A minibinder against futalosine hydrolase, round by round

A phenylalanine on a surface loop is the landmark of this site on futalosine hydrolase from Bacteroidota. An 88-residue helical minibinder is modelled against that loop and its surroundings. Every structure and binding outcome here is computed, not measured.

Target sequence: MQILLVSATIFEVAPTLNWLEEHFTVNELGVSQQKDLSVFPLITGVGSVATAFHVGQFLAQNQPDLAINAGIAGAFDRNFQLGDVLNVTTERFGDLGVEEADGRFTDLFELGLLEKNTPPFVNGLLRNPAGDQGSFLPPANGLTVNKVHGSPVSIAAIQAKYPDAQVESMEGAAFFYACLLAKIPFLEIRSLSNYVEARDREKWNIPLAINNLNRTLIAMLETFTNE

Starting binder: SDDELLEEAVDALANYLVPPGFSKKQEKIFRLLVKWGVKSYRDTGEIGAWFVKKVIREVDGLSEEEKEKLSEDQKRAVEYLKELLKRH

In silico complex, binder last:
Amino acid sequence: MQILLVSATIFEVAPTLNWLEEHFTVNELGVSQQKDLSVFPLITGVGSVATAFHVGQFLAQNQPDLAINAGIAGAFDRNFQLGDVLNVTTERFGDLGVEEADGRFTDLFELGLLEKNTPPFVNGLLRNPAGDQGSFLPPANGLTVNKVHGSPVSIAAIQAKYPDAQVESMEGAAFFYACLLAKIPFLEIRSLSNYVEARDREKWNIPLAINNLNRTLIAMLETFTNE
Amino acid sequence: SDDELLEEAVDALANYLVPPGFSKKQEKIFRLLVKWGVKSYRDTGEIGAWFVKKVIREVDGLSEEEKEKLSEDQKRAVEYLKELLKRH
């Protein structure tokens, strides 16, 4: 079984990468291998452009059995707690479009620059075909942005436009897009480091989010290694 | 052993939960995801808790007619999940 493990940064998955070095053998191609399980870590860099390029390039040349995007995220939904680890089951691009003269955002689909049901989109959404079935982590709806929201006015506007969006990242929709086009089974797993609010890094808990994310990933590797 | 009970429960739960129309490759991966949740909960009492509780709640909420459609393996699998919940 071959797993593609995708993260924007080494920082977010360092404990899992260290665990792989301790328990797996790394071959000349950088593949971590133990018995019938192979794990290829792919560090893309931050943002949708870097993610879509590196994942797309990898999937053009390789056929993993499962691709996993792992990272931290911000929560719009106040029913979530910091350190929660979520299975993001839908994604949407949150800032592809036009800023109108009055400051309103008009998205790519509203402009008619892409039809909302053009594959891989369904009504402007990117959906995991596995849906909520077989998810062992709580599901969440994702929003992917190039500029993380940090002002009360912009946060209120984006929540009004996409009220179903529960978490925010910079990579998730690009990962969905690449995997859907390549027809590769995938998961997006995000742990919550902060709420989406006025930017105040003192309220963030990145260490908790990274710890819980990596505990979950390592539990996966232990489960899959014993197959 | 408990590992054998785990494997039996995972097989029954995966068969119960698998989306219709999955290929054999998709079913295999789906089964591993179910095992990931159940085994993680057995081993940690934390990881996979949401899933174990969700499955128990969904089955407990079934009508008597719906419960009659469950296989004996599936009934045993739910009892295994309830036993795990009591351990933690």

The phenylalanine is the target's F136. All mutations are in the binder, and each round tests them on the baseline, the best design so far.

Round 1. Is P19L + I47V an improvement over the baseline?

Result: No, it is a predicted step backward. The binder's loop residue 19 shifts from the target's Q133 to A130. Shortened to valine, loop residue 47 keeps the target's F136 but no longer reaches R215, which may account for some of the cost.

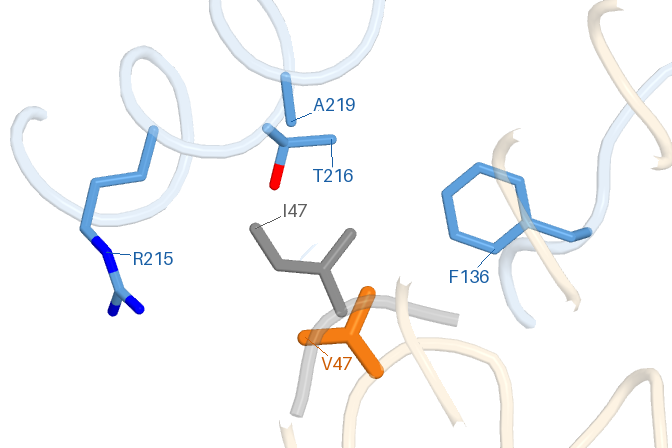
I47V near the target's F136 and R215, with the old side chain gray, the new one orange and target residues blue. Only one of the repeated predictions is pictured each time, with dashes for its possible hydrogen bonds; the discussion ignores those that don't recur across predictions.

Round 2. What is the expected binding outcome of F30Y + G37D?

Result: Likely impaired. In the binder's second helix, residue 30 moves from the target's Q133 to G134, and D37 presses against the target's F136, which glycine only grazed. A carboxylate beside this nonpolar ring is plausibly unfavorable.

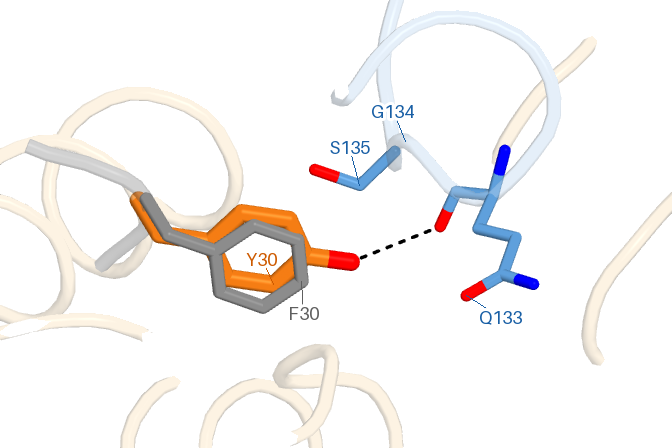
F30Y beside the target's Q133, G134 and S135.

Round 3. Would F30M + F51W be a gain or a loss?

Result: A predicted loss. Residue 30 still meets the target's Q133, and residue 51, in the binder's third helix, still meets the target's F136. The contacts do not explain the decline.

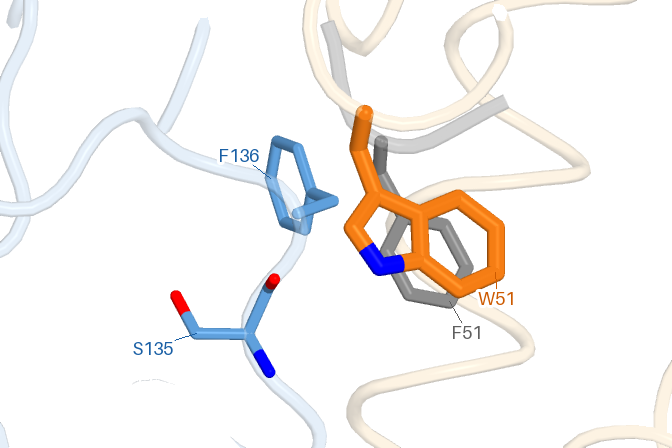
F51W with the target's S135 and F136.

Round 4. Does K35Y + W50R improve on the baseline?

Result: No, the prediction is a large step backward. In the second helix, Y35 keeps the target's T223 but gives up lysine's salt bridge to E227. In the third, tryptophan lay across the target's F136, L137, P138 and P139; arginine retains only P138. Its new salt bridge to the target's D132 apparently cannot offset these losses.

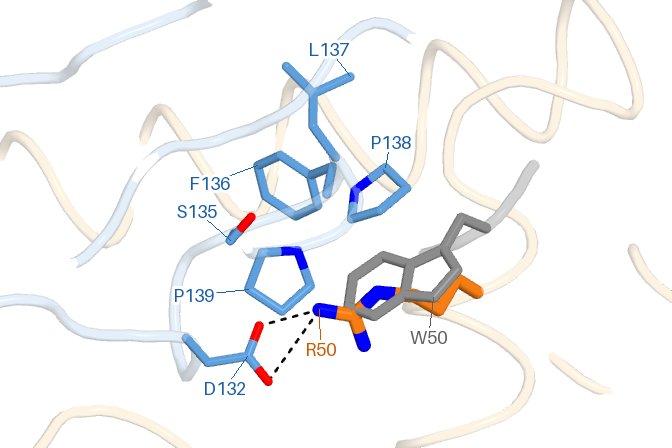
W50R near the target's D132 and F136 through P139.

Round 5. How is E46K + I47L expected to bind?

Result: Likely worse than the baseline. Reversing the charge at loop position 46 removes a salt bridge to the target's R215, and lysine finds no stable partner. L47 keeps the target's F136 but exchanges R215 for T216, so both mutations let go of the arginine.

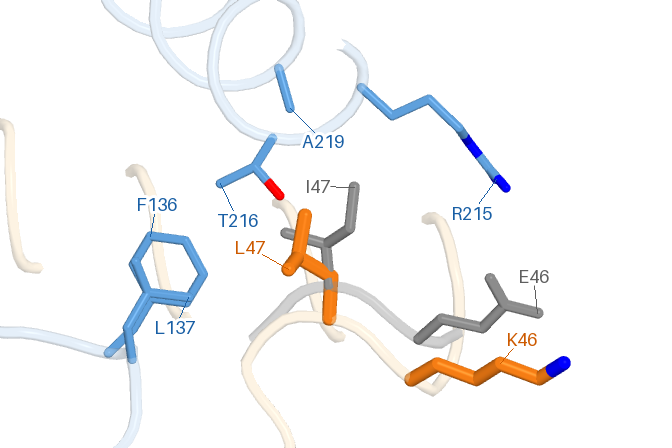
I47L and E46K near the target's F136, R215 and T216.

Round 6. Would L33H + I47D be a gain or a loss?

Result: A large predicted loss. H33, in the second helix, hydrogen-bonds to the target's G134 backbone and lies against L187 and F224, which leucine only brushed. D47 forms a salt bridge with the target's R215 but leaves F136. Placing polar groups among nonpolar neighbors may cost more than these bonds return.

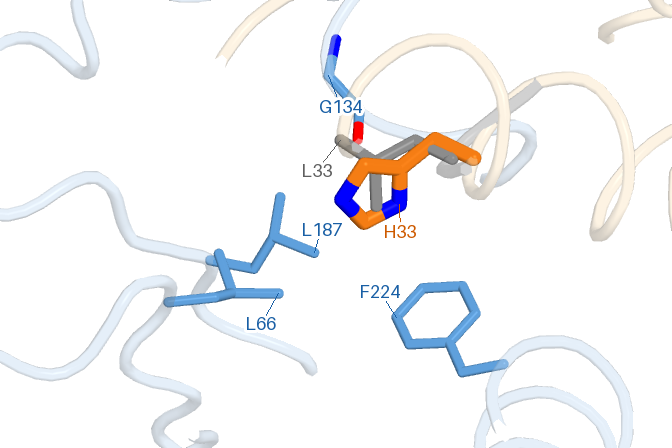
L33H among the target's L66, G134, L187 and F224.

Round 7. Is K35V + F51D an improvement?

Result: No, it is predicted to be much worse. V35 touches the target's T223 and E227 but cannot form a salt bridge. D51 gains a hydrogen bond to the target's F136 backbone, yet puts a charge where an aromatic ring lay against that residue. Either change could be responsible.

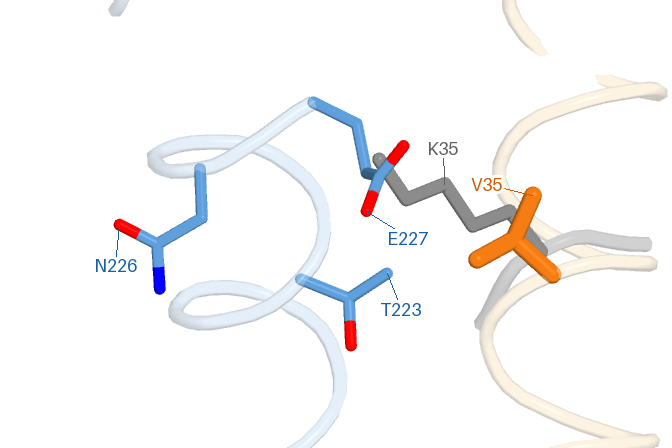
K35V near the target's T223, N226 and E227.

Round 8. What is the expected outcome of V34T + E46D?

Result: Likely improved, and this becomes the baseline. Residue 34, in the second helix, has no lasting target contact before or after. D46 preserves the salt bridge to the target's R215, while the binder's F30 loses Q133. The shorter acid may hold the bridge with less flexibility, but the contacts show no clear cause and neither mutation is tested alone.

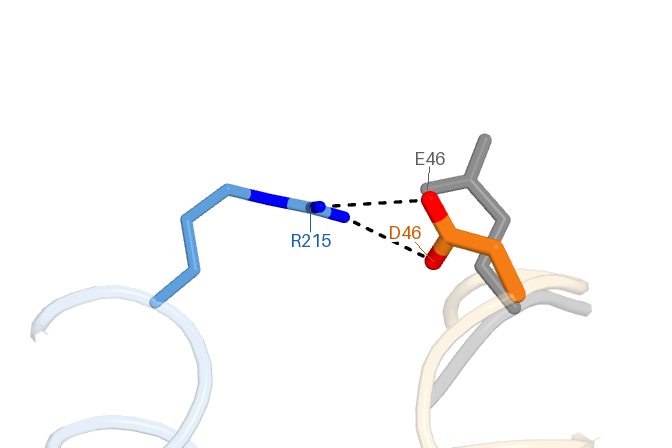
E46D with the target's R215.

Round 9. Would L32Y + W50I be a gain or a loss?

Result: A predicted loss. Y32, in the second helix, keeps leucine's partners, the target's M1, F224 and E227. I50 reaches only the target's P138, suggesting that it is too small to replace tryptophan. The binder's K25 also loses its salt bridge to the target's D65.

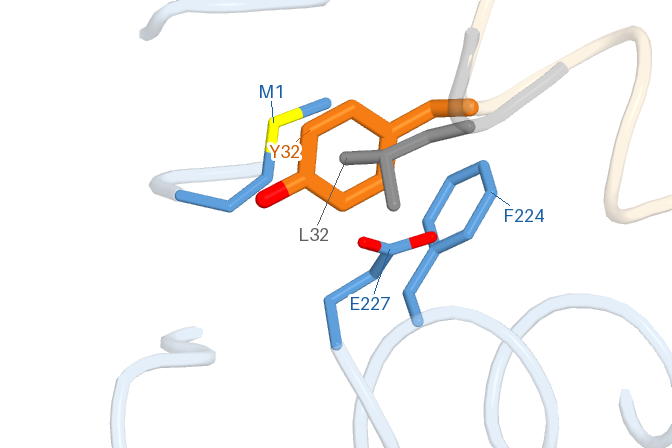
L32Y against the target's M1, F224 and E227.

Round 10. Does I29L + F51Y improve on the baseline?

Result: No, it is predicted to be on par, so the baseline stays. Residue 29, in the second helix, trades the target's D65 for L66 and P185, and Y51 keeps an aromatic ring against the target's F136. Both conservative swaps seem tolerated together.

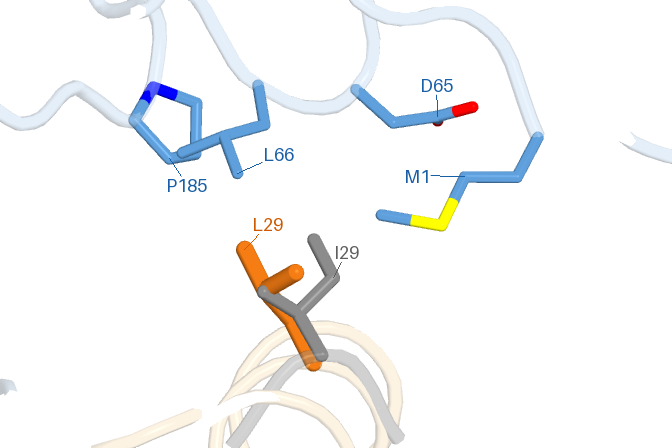
I29L near the target's D65, L66 and P185.

Round 11. How is K25F + S40T expected to bind?

Result: Likely much worse. In the second helix, F25 still touches the target's D65 but has no charge to pair with it. T40 sits more snugly than serine against the target's A219. The missing salt bridge is the more obvious suspect.

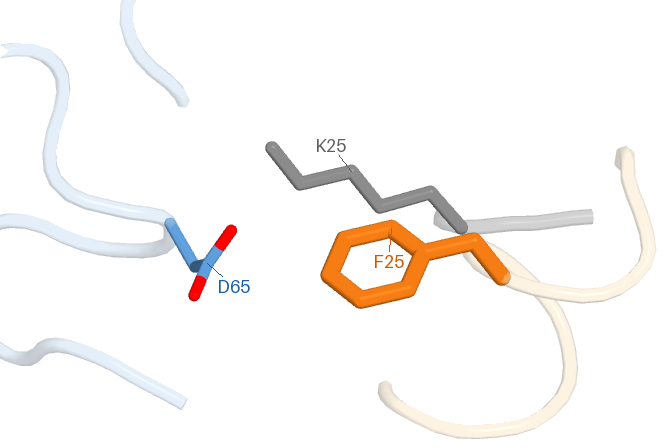
K25F beside the target's D65.

Round 12. Would S40Y + I47Y be a gain or a loss?

Result: A large predicted loss. Y40 rests on the target's A219, while Y47 leaves R215 for the target's V85, L137 and P138. The binder's D46 loses its salt bridge to R215, suggesting that the added bulk displaces this loop.

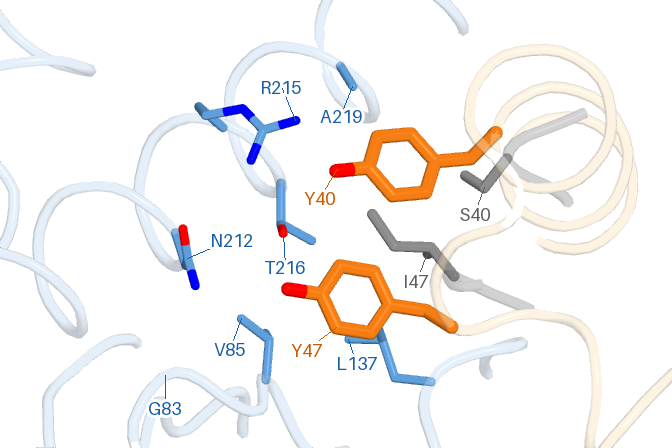
I47Y and S40Y near the target's V85, L137, R215 and A219, with the old binder laid onto the new pose.

Round 13. Is K25S + I47T an improvement?

Result: No, the model gives a large step backward. Neither small polar side chain holds on to the target. The salt bridge to the target's D65 and the contact with R215 both disappear, probably loosening separate parts of the interface at once.

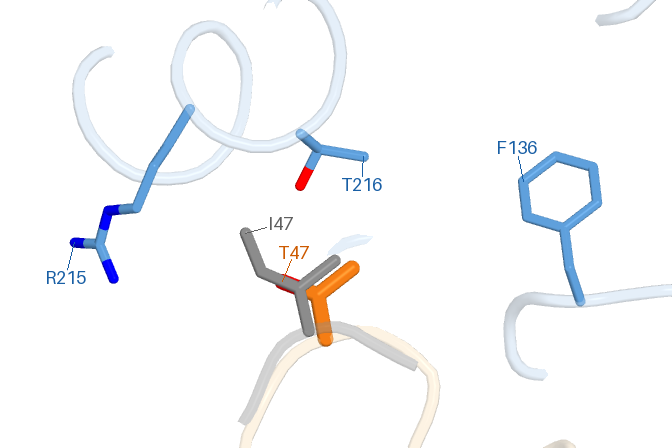
I47T near the target's F136, R215 and T216.

Round 14. What is the expected outcome of K25H + W50V?

Result: Likely severely impaired. Histidine, usually uncharged, touches the target's D65 without a salt bridge. V50 keeps only P138 of the target loop that tryptophan covered, echoing the arginine and isoleucine variants.

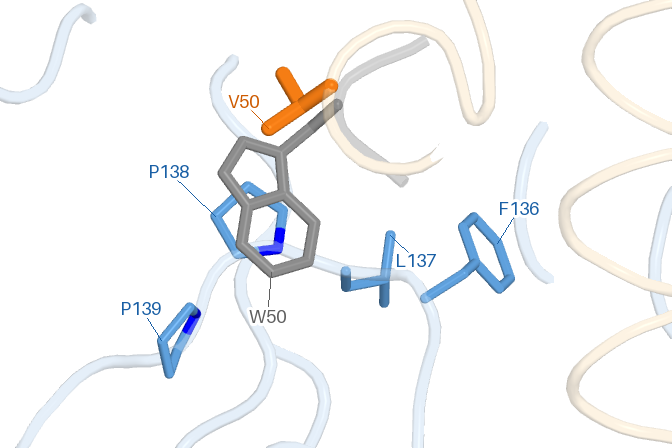
W50V beside the target's F136, L137, P138 and P139.

Round 15. Would W36F + K54R be a gain or a loss?

Result: A predicted gain, and both mutations join the baseline. In the second helix, F36 keeps the target's F136, T216, A219 and M220. It gives up I189, F224 and a hydrogen bond to the T216 backbone, and picks up L137 and T223. R54, in the third helix, settles against the target's G134, where lysine only skimmed Q133. The smaller ring may seat better between the target's loop and helix, though the credit cannot be divided.

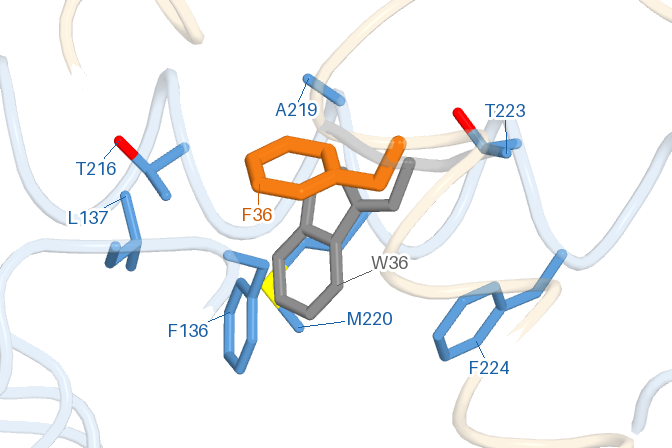
W36F among the target's F136, L137, T216, A219, M220, T223 and F224.

Round 16. Does L17S + K35T improve on the baseline?

Result: No, it is predicted to be far worse. In the first helix, S17 nearly loses leucine's contact with the target's G134. T35 keeps the target's T223 but drops the salt bridge to E227, as tyrosine and valine did, and the binder's F36 slips away from L137 and T216.

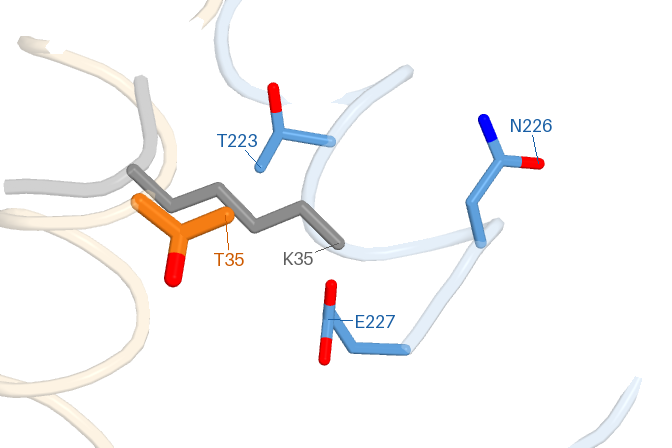
K35T near the target's T223, N226 and E227.

The best design carries V34T + W36F + E46D + K54R. It is predicted to bind far better than the start, with a confidently modelled interface.

Final binder: SDDELLEEAVDALANYLVPPGFSKKQEKIFRLLTKFGVKSYRDTGDIGAWFVKRVIREVDGLSEEEKEKLSEDQKRAVEYLKELLKRH

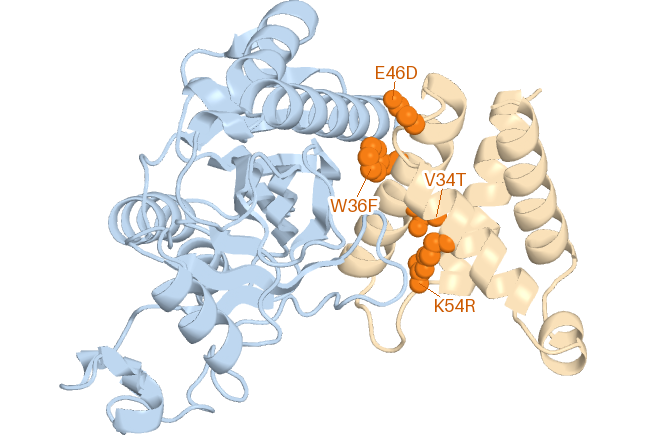
The final complex, with the target pale blue, the binder pale orange and side chains that differ from the start as orange spheres.

What does this target want from a binder? Because the mutations come in pairs, preferences at single positions are inferences. The predictions favor an aromatic core around the target's F136: phenylalanine at binder position 36, tryptophan at 50 to span the loop through P139, and phenylalanine or tyrosine at 51. Leucines at 17, 32 and 33 and isoleucine at 47 supply nonpolar contacts around it, and the best design adds arginine at 54 against the target's G134.

Around that core, the predictions favor matched charges: binder K25 with target D65, binder K35 with target E227, and an acid at binder position 46, aspartate in the best design, with target R215. They argue against removing those charges, replacing the binder's W50 or I47, or putting polar groups into the nonpolar patch, even when a new hydrogen bond or salt bridge results.